The target is the ribonuclease P protein component from a Paceibacterota bacterium.

Target sequence: MLPKPKRLTKDDFKGIKPRIIFRGSFVDVAALYTPNTTLSRFSCVIAKKRIKKAVERNRIKRKVYHALKMYIPEKNYIVVIYPKITILSTSYTQISNEIKLAFATL

Starting nanobody, numbered sequentially along the chain: QVQLQESGGGLVQAGGSLRLSCAASGSSLSLYNVGWYRQAPGKQRELVAVINSRETAYADSVKGRFTISRDNAKNTVYLQMDSLRPEDTAVYYCNAKSPVDRDLNYWGQGTQVTVSS

Folding the sequences together gives this model.
Amino acid sequence: MLPKPKRLTKDDFKGIKPRIIFRGSFVDVAALYTPNTTLSRFSCVIAKKRIKKAVERNRIKRKVYHALKMYIPEKNYIVVIYPKITILSTSYTQISNEIKLAFATL
Amino acid sequence: QVQLQESGGGLVQAGGSLRLSCAASGSSLSLYNVGWYRQAPGKQRELVAVINSRETAYADSVKGRFTISRDNAKNTVYLQMDSLRPEDTAVYYCNAKSPVDRDLNYWGQGTQVTVSS
Repeated sequence: MLPKPKRLTKDDFKGIKPRIIFRGSFVDVAALYTPNTTLSRFSCVIAKKRIKKAVERNRIKRKVYHALKMYIPEKNYIVVIYPKITILSTSYTQISNEIKLAFATL
Repeated sequence: QVQLQESGGGLVQAGGSLRLSCAASGSSLSLYNVGWYRQAPGKQRELVAVINSRETAYADSVKGRFTISRDNAKNTVYLQMDSLRPEDTAVYYCNAKSPVDRDLNYWGQGTQVTVSS
């Protein structure tokens, strides 16, 4: 099995602007093709003003990262997941299905 | 260059079925990620189903009712739509996007599906 995708770092965002490729009920997904990158990289961005409690933001990020690792292409993409407020009342299975659907278009 | 032609739309009563076809010319659809999108009046276009070389995937709203499939000999992708509901009323579009050449992204002109109660 190839190495797993990594979390994005501050340097990964310099000069990089992923475009929205999928607008779902629970998440929007942005992606950028990076052919010289050996591993795909990812982030989940939740504005503090949208979800104030850190414990809730971290819980959402864990669900999203778990689903993302199952479906993200292993190489050549930078991916940013933008949860919508509707994600707070959503099952893991629904989140996982939307992420699968988004990545099936890549 | 690929041309896509959708067909099979029409008027159907709730609970009924339709099969949409997306026939391609110019290149084999087996080289593409093929998706069905739909757009209802006043709404954003949404992805309904996709078939690629590994798998199929569906929006939650249609899972269990719609089935995407491919017939490579006819260079055609289908969307079987069962248990149709009034909220499935939309223009349905076929999209073919190359996973290896990002500039190769083709759309059909759409076919209307209208589900009456």

Every structure and binding outcome described here is a computational prediction, not a measurement.

## Step 1: Positions 55, 56 and 58

Is my colleague right that changing glutamate 55 to arginine, threonine 56 to leucine and tyrosine 58 to lysine weakens binding? In the starting design, our baseline, these CDR2 residues face a target helix: Glu55 forms a salt bridge with its Lys100, Thr56 grazes that lysine, and Tyr58's backbone hydrogen-bonds to its Asn97.

Yes, predicted binding is far poorer, and no reliable pose emerges. Added positive charge near the target's Lys100 may be unfavorable, though the replacements cannot be judged separately.

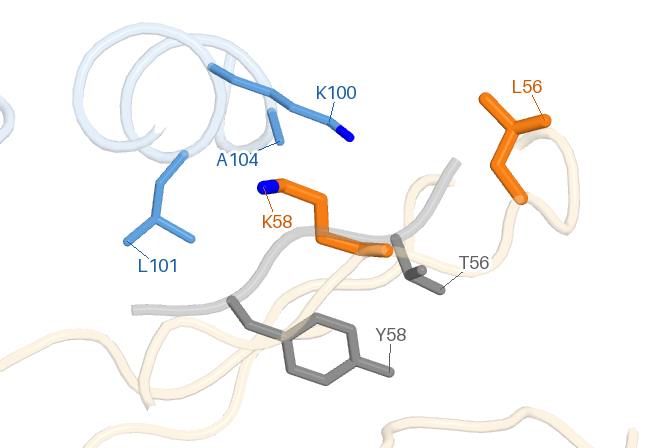
Threonine 56 to leucine and tyrosine 58 to lysine, overlaid on the earlier pose, with old side chains gray, new ones orange and the target's Lys100, Leu101 and Ala104 blue. Each close-up shows one of several predicted models, with close polar atoms joined by dashes; a bond that most other predictions lack is treated as absent in the text.

## Step 2: Positions 55, 57 and 97

How does changing glutamate 55 to aspartate, alanine 57 to asparagine and lysine 97 to serine compare with the baseline? Besides Glu55's salt bridge, Ala57 rests against the target's Lys100 and Leu101, and Lys97 in CDR3 brushes the target's Thr105.

It falls far short in the prediction, with no dependable placement. Aspartate's shorter reach or asparagine's extra bulk could contribute.

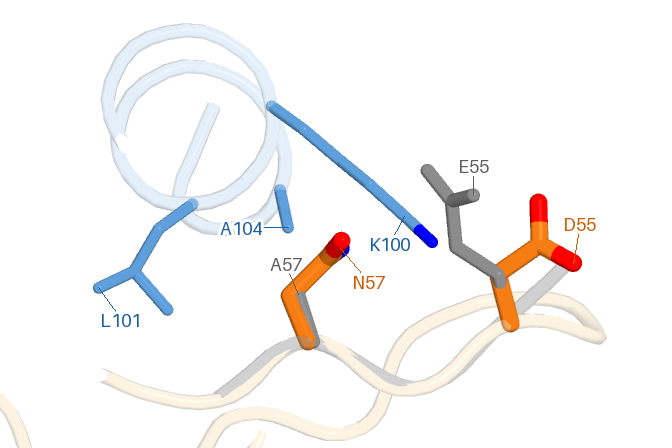
Alanine 57 to asparagine and glutamate 55 to aspartate, overlaid on the earlier pose by target Lys100, Leu101 and Ala104.

## Step 3: Positions 101 and 102

Is changing aspartate 101 to asparagine and arginine 102 to phenylalanine an upgrade? Both lie in CDR3, where Asp101 has no lasting target contact and Arg102 leans on the target's Tyr33.

Yes, a predicted upgrade, and the new baseline. Asn101 stays free, but Phe102 settles among the target's Arg19, Ile21, Ala31, Leu32 and Leu106. The binder's Val50, Pro99 and Val100 gain contacts with target Thr105, Tyr77 and Tyr33 respectively, while Glu55 loses its salt bridge. This largely hydrophobic patch plausibly suits an aromatic ring, although this step cannot divide the credit.

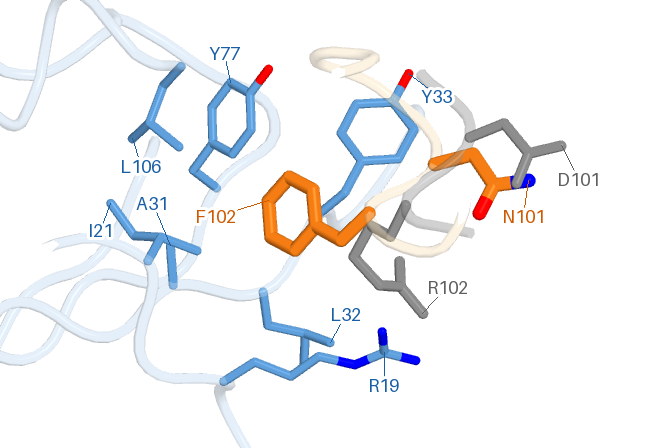
Arginine 102 to phenylalanine and aspartate 101 to asparagine, with the old binder overlaid on the new pose by target Arg19, Ile21, Ala31, Tyr33 and Leu106.

## Step 4: Positions 52, 99 and 100

What comes of changing asparagine 52 to leucine, proline 99 to tryptophan and valine 100 to isoleucine? Asn52 in CDR2 hydrogen-bonds to the target's Ala104 backbone. In CDR3, Pro99's backbone bonds to target Tyr77, and Val100 touches target Tyr33.

The variant probably underperforms the baseline by a wide margin, and its modelled position is uncertain. Leucine cannot make asparagine's side-chain hydrogen bond, and removing proline may loosen the loop.

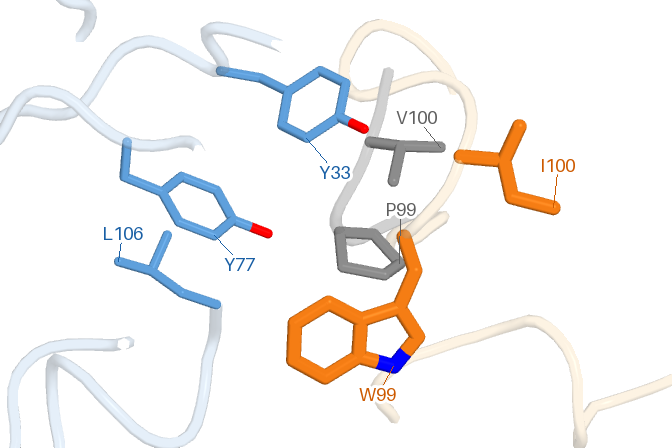
Proline 99 to tryptophan and valine 100 to isoleucine, overlaid on the earlier pose by target Tyr33, Tyr77 and Leu106.

## Step 5: Positions 56, 100 and 103

Do threonine 56 to tyrosine, valine 100 to leucine and aspartate 103 to glutamine together gain affinity? Thr56 skims the target's Lys100, Val100 meets its Tyr33, and Asp103 in CDR3 forms a salt bridge with its Arg19.

No, predicted affinity drops sharply, leaving no trustworthy pose. Neutral glutamine cannot keep the salt bridge, which is one possible cause alongside the larger side chains.

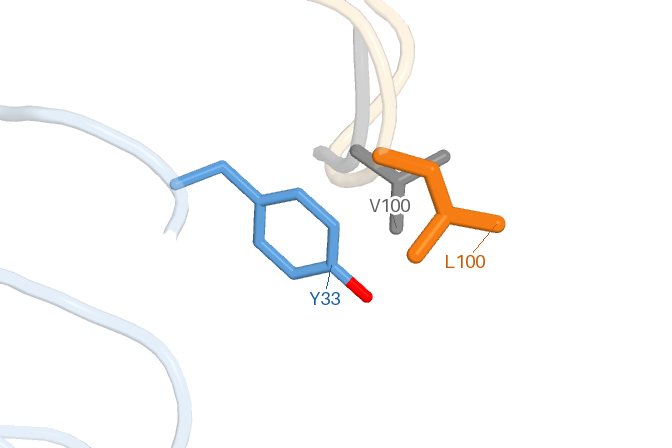
Valine 100 to leucine beside target Tyr33.

## Step 6: Position 33

I can only budget for variants that improve binding, so does asparagine 33 to proline qualify? This CDR1 residue touches the target's Thr105 and hydrogen-bonds to the backbone of Thr105 and Leu106, at the end of the target chain.

It qualifies: predicted binding rises, and this becomes the baseline. Pro33 gives up the hydrogen bonds but stays against Thr105. The binder's Pro99 now reaches target Leu106, while Phe102 leaves target Leu32. A compact, rigid ring may fit here well enough to outweigh the lost bonds.

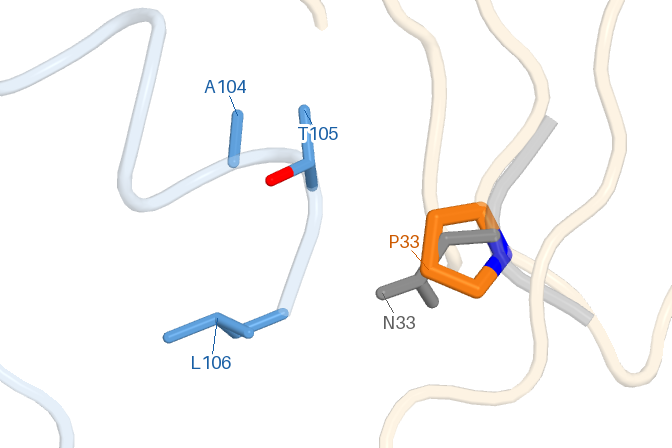
Asparagine 33 to proline beside target Ala104, Thr105 and Leu106.

## Step 7: Position 102

Is it true, as my colleague thinks, that returning phenylalanine 102 to arginine weakens binding? The ring lies against the target's Arg19, Ile21, Ala31 and Leu106.

Yes, the predicted loss is large. Arg102 abandons that patch to touch target Tyr33 and hydrogen-bond to Tyr77, and the binder's Pro99 and Val100 lose their contacts. This lone replacement shows that Phe102 matters, probably by both covering hydrophobic surface and positioning CDR3.

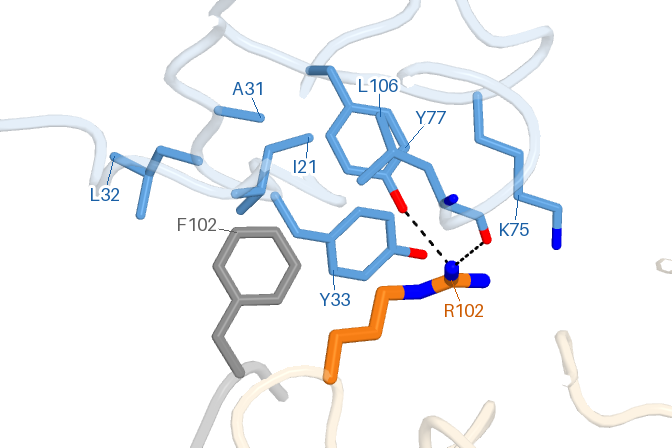
Phenylalanine 102 to arginine among target Ile21, Ala31, Tyr33, Tyr77 and Leu106.

## Step 8: Positions 58 and 102

How do tyrosine 58 to valine and phenylalanine 102 to leucine compare with the baseline? Tyr58 bonds through its backbone to the target's Asn97, and Phe102 covers the patch around the target's Ile21.

Their predicted affinity falls short. Val58 keeps the backbone bond. Leu102 touches target Ile21, Ala31, Leu32 and Leu106 but misses Arg19. The binder's Lys97 and Asp103 gain some packing, while Pro99 slips off target Leu106. Leucine may fill the patch less well than a flat ring, though valine could share the blame.

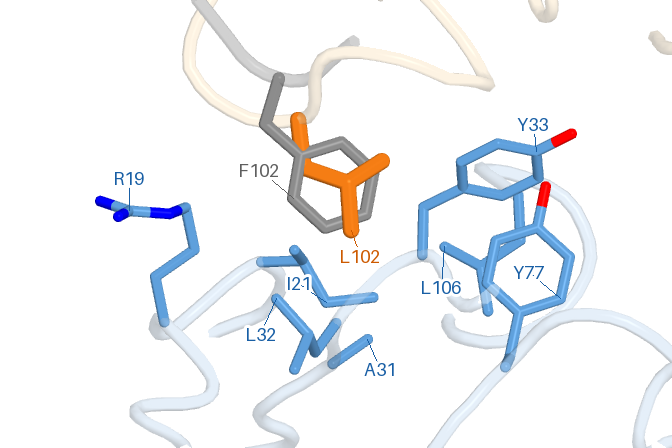
Phenylalanine 102 to leucine among target Arg19, Ile21, Ala31, Leu32 and Leu106.

## Step 9: Position 54

Is arginine 54 to lysine an upgrade? This CDR2 residue hydrogen-bonds to the backbone of the target's Leu106.

No, the prediction makes it a sidegrade, and the baseline keeps arginine. Lys54 holds no persistent contact, suggesting that the hydrogen bond contributes little.

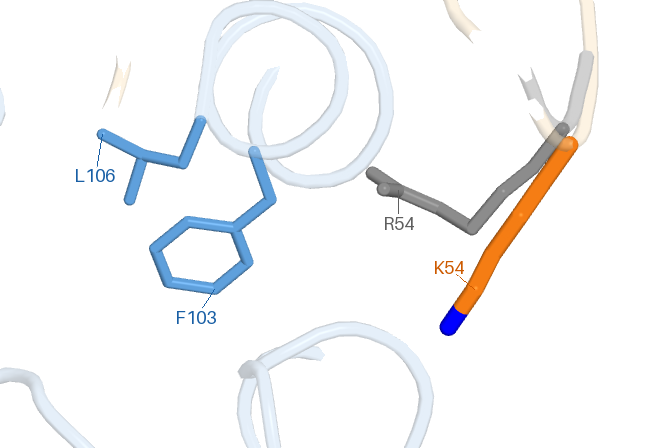
Arginine 54 to lysine near target Phe103 and Leu106.

## Step 10: Positions 52, 55 and 57

What is the effect of asparagine 52 to valine, glutamate 55 to aspartate and alanine 57 to phenylalanine? Asn52 bonds to the target's Ala104 backbone, Glu55 only brushes its Lys100 and Ala104, and Ala57 sits against its Lys100 and Leu101.

The variant is predicted to underperform badly and finds no convincing pose. Losing Asn52's hydrogen bond or crowding the helix with a ring could each be responsible.

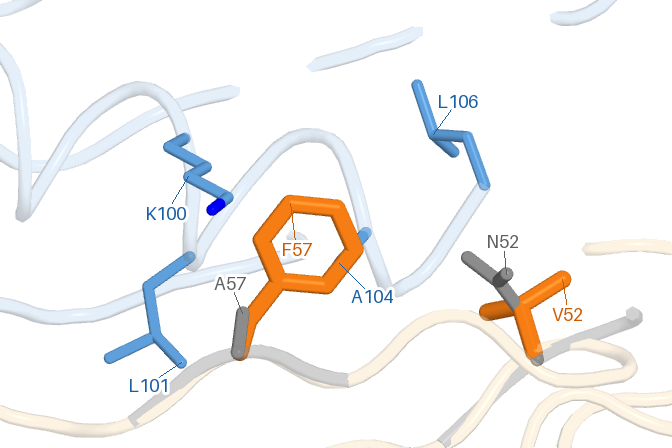
Alanine 57 to phenylalanine and asparagine 52 to valine, overlaid on the earlier pose by target Lys100, Leu101, Ala104 and Leu106.

## Step 11: Positions 53, 97 and 103

Do serine 53 to arginine, lysine 97 to arginine and aspartate 103 to glutamate gain affinity? Ser53 in CDR2 has no regular target contact, Lys97 grazes the target's Ile21, and Asp103 pairs with its Arg19.

Yes, predicted affinity improves, and all three enter the baseline. Arg53 remains free. Arg97 lies against target Ile21 and hydrogen-bonds to its backbone and to both the backbone and side chain of Thr105. Glu103 keeps the salt bridge and adds packing against Arg19. The binder's Arg54 also reaches target Glu74, while Pro99 and Val100 reach Lys75. Arginine's branched tip plausibly links a target strand to the helix, but no replacement's share is isolated.

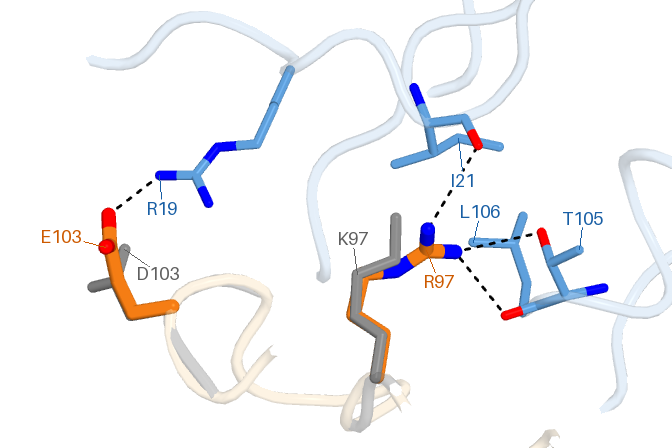
Lysine 97 to arginine and aspartate 103 to glutamate beside target Arg19, Ile21, Thr105 and Leu106.

## Step 12: Position 57

With a budget only for improvements, should I include alanine 57 to tyrosine? Ala57 nestles against the target's Lys100 and Leu101.

No, predicted binding goes down. Tyr57 touches Lys100 and Ala104 instead, and the binder loses its packing against target Glu74 and Lys75. The bulky ring may shift the whole nanobody, which would fit the poor showing of the other variants enlarged here.

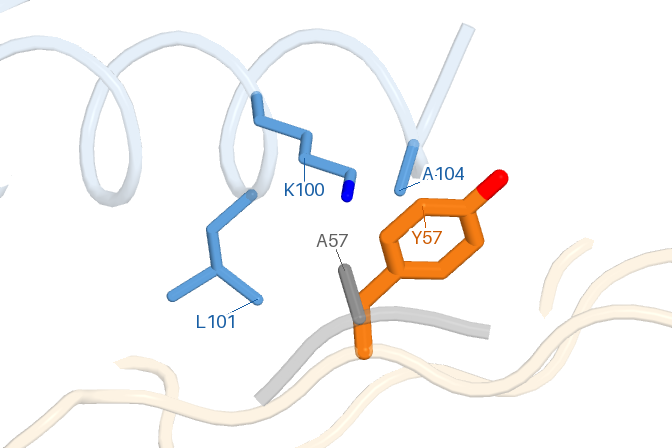
Alanine 57 to tyrosine beside target Lys100, Leu101 and Ala104.

## Step 13: Positions 33, 53 and 54

My colleague expects poorer binding from proline 33 to alanine, arginine 53 to phenylalanine and arginine 54 to glutamate; do you agree? Pro33 touches the target's Thr105, Arg53 is free, and Arg54 forms a salt bridge with the target's Glu74.

Yes, predicted binding is much weaker, and the pose is unresolved. Glu54 could repel Glu74, and losing the proline may add to the cost.

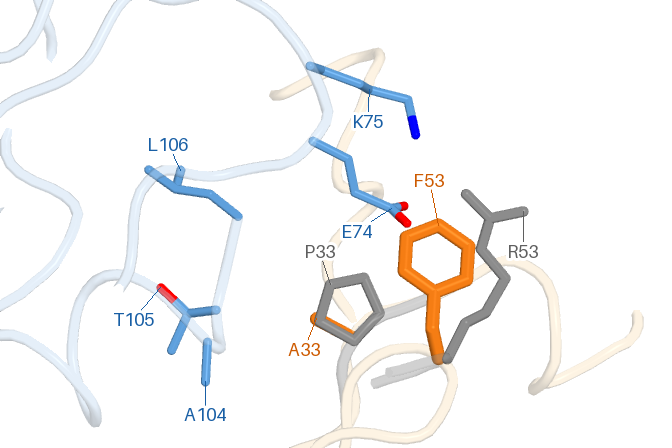
Proline 33 to alanine and arginine 53 to phenylalanine, overlaid on the earlier pose by target Glu74, Lys75, Thr105 and Leu106.

## Step 14: Position 97

How does arginine 97 to tryptophan compare with the baseline? Arg97 links the target's Ile21 and Thr105 through hydrogen bonds.

It falls short in predicted affinity. Trp97 presses against target Ile21, Thr105 and Leu106, but keeps only the bond to Thr105's backbone, and packing against target Glu74 and Lys75 disappears. Hydrophobic bulk seems a poor substitute for arginine's hydrogen bonding.

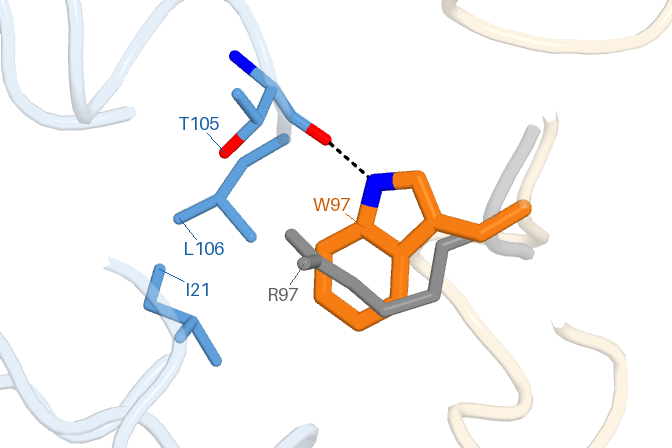
Arginine 97 to tryptophan beside target Ile21, Thr105 and Leu106.

## Step 15: Positions 33, 100 and 102

Is the combination of proline 33 to tyrosine, valine 100 to isoleucine and phenylalanine 102 to glutamine an upgrade? Pro33 meets the target's Thr105, Val100 its Tyr33 and Lys75, and Phe102 its Arg19, Ile21, Ala31, Tyr77 and Leu106.

No, it is a steep predicted downgrade. The binder's Tyr33 touches target Thr105 and Leu106 and bonds to the latter's backbone, but Ile100 and Gln102 merely skim the target's Tyr33. Arg97 also lets go of target Ile21, and Arg54 stops packing against Glu74. As in step 7, a polar residue at 102 leaves the hydrophobic patch, probably explaining much of the loss.

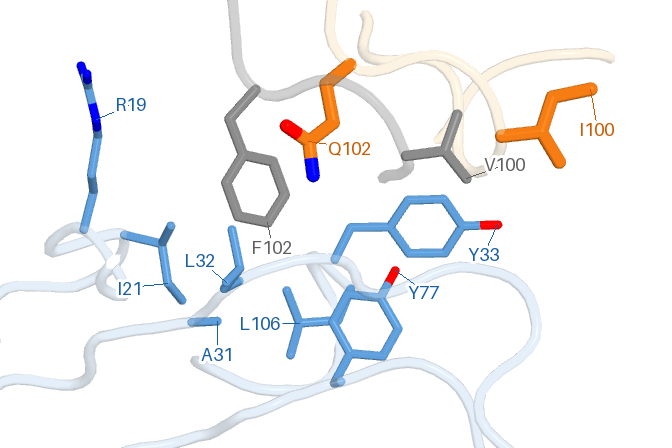
Phenylalanine 102 to glutamine and valine 100 to isoleucine near target Arg19, Ile21, Ala31, Tyr33 and Leu106.

## Step 16: Position 97

How does arginine 97 to tyrosine affect the binder? The baseline's arginine lies against the target's Ile21 and bonds to both Ile21 and Thr105.

It probably underperforms. In the model, Tyr97 makes only glancing contact with those residues. The binder's Arg54 regains its bond to target Leu106, but packing against Glu74 and Lys75 is lost. Again, a ring seems unable to reproduce arginine's reach and bonding.

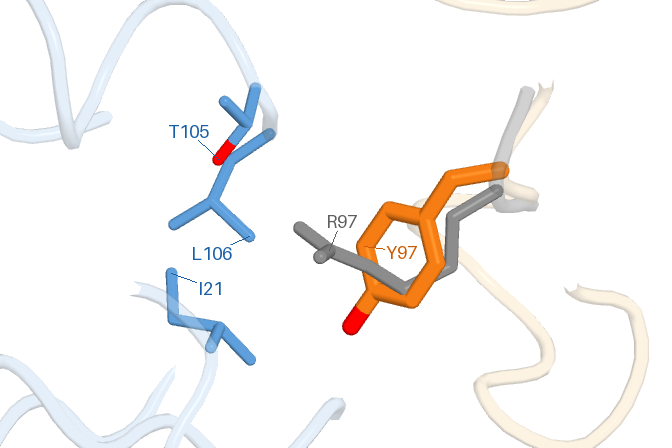
Arginine 97 to tyrosine beside target Ile21, Thr105 and Leu106.

## Step 17: Position 55

Is glutamate 55 to tryptophan a gain-of-affinity replacement? Glu55 only lightly touches the target's Lys100 and Ala104.

No, predicted affinity is about the same, so glutamate stays. Trp55 lies against target Tyr71, Lys100 and Ala104. The binder's Thr56 gains a backbone bond to Lys100, while framework Asp60 loses packing against target Asn97. There appears to be room here, but the added contacts bring no clear benefit.

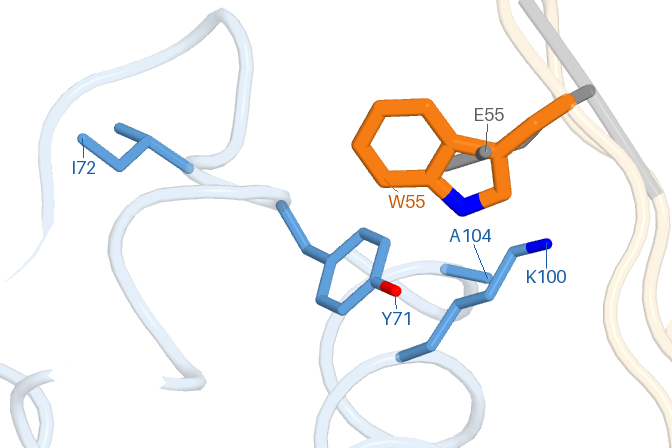
Glutamate 55 to tryptophan beside target Tyr71, Ile72, Lys100 and Ala104.

## Step 18: Positions 33, 55 and 97

If I fund only better binders, do proline 33 to threonine, glutamate 55 to tyrosine and arginine 97 to glutamine qualify together? Pro33 touches the target's Thr105, Glu55 brushes its Lys100 and Ala104, and Arg97 bonds to its Ile21 and Thr105.

They don't; predicted binding falls a long way. Thr33 still meets Thr105, and Tyr55 touches target Tyr71, Lys100 and Ala104, bonding to the backbone of the latter two. Gln97, however, scarcely reaches Thr105, and packing against target Glu74 and Lys75 vanishes. Since position 55 tolerates tryptophan, losing arginine and proline is the likelier cause.

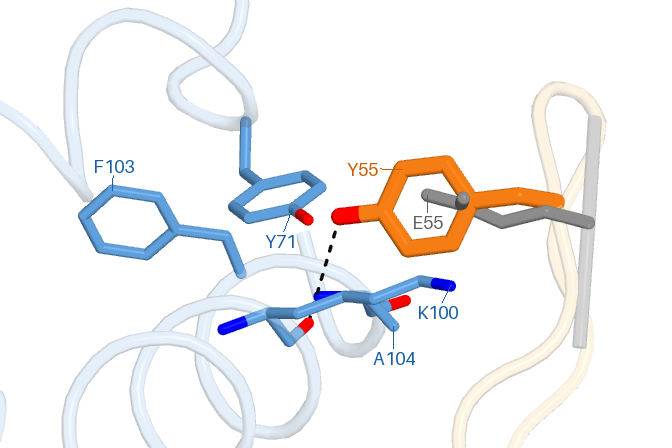
Glutamate 55 to tyrosine beside target Tyr71, Lys100, Phe103 and Ala104.

## Step 19: Position 58

Is my colleague right that tyrosine 58 to threonine weakens binding? Tyr58's backbone hydrogen-bonds to the target's Asn97.

No, predicted binding is comparable, and the baseline stands. Thr58 keeps the bond, which needs no particular side chain. This tolerance hints that leucine 102 causes the loss in step 8.

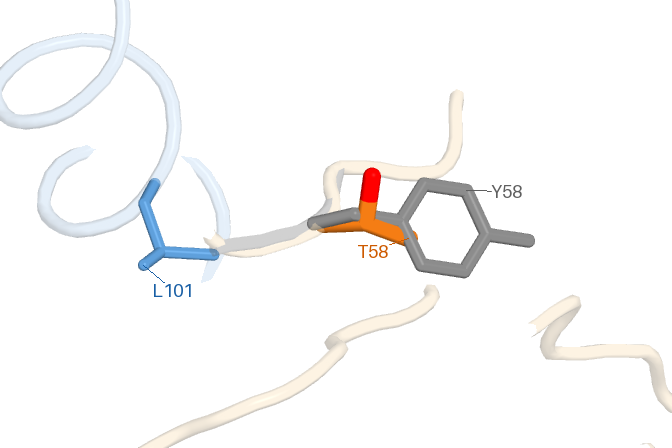
Tyrosine 58 to threonine near target Leu101.

## What the predictions favor

The best design is that of step 11, carrying Pro33, Arg53, Arg97, Asn101, Phe102 and Glu103. It has a confidently modelled interface and is predicted to bind far better than the starting nanobody.

Final sequence: QVQLQESGGGLVQAGGSLRLSCAASGSSLSLYPVGWYRQAPGKQRELVAVINRRETAYADSVKGRFTISRDNAKNTVYLQMDSLRPEDTAVYYCNARSPVNFELNYWGQGTQVTVSS

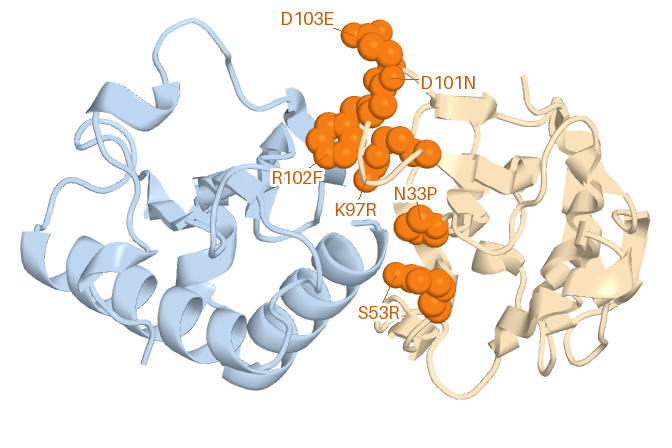
The final complex, with the target pale blue, the binder pale orange and side chains that differ from the start as orange spheres.

In the binder's CDR3, the predictions favor phenylalanine at 102 for the target's hydrophobic patch around Ile21, Ala31 and Leu106, and arginine at 97 to link target Ile21 and Thr105. An acid at 103 pairs with target Arg19, and Pro99 and Val100 meet target Tyr33, Lys75 and Tyr77, though these positions are never changed alone.

Along the target's last helix, they favor compact residues: proline at binder position 33 and alanine at 57. Asn52 bonds to this helix, while Val50 and framework Leu47, Asp60 and Lys63 complete the contact. Binder positions 55 and 58 tolerate some change, as does 54 when it stays positive.

The predictions argue against polar side chains at binder position 102, aromatic rings at 97 and bulk at 57. Extra contacts alone are not enough, especially when they come at the expense of CDR3's hold on the target.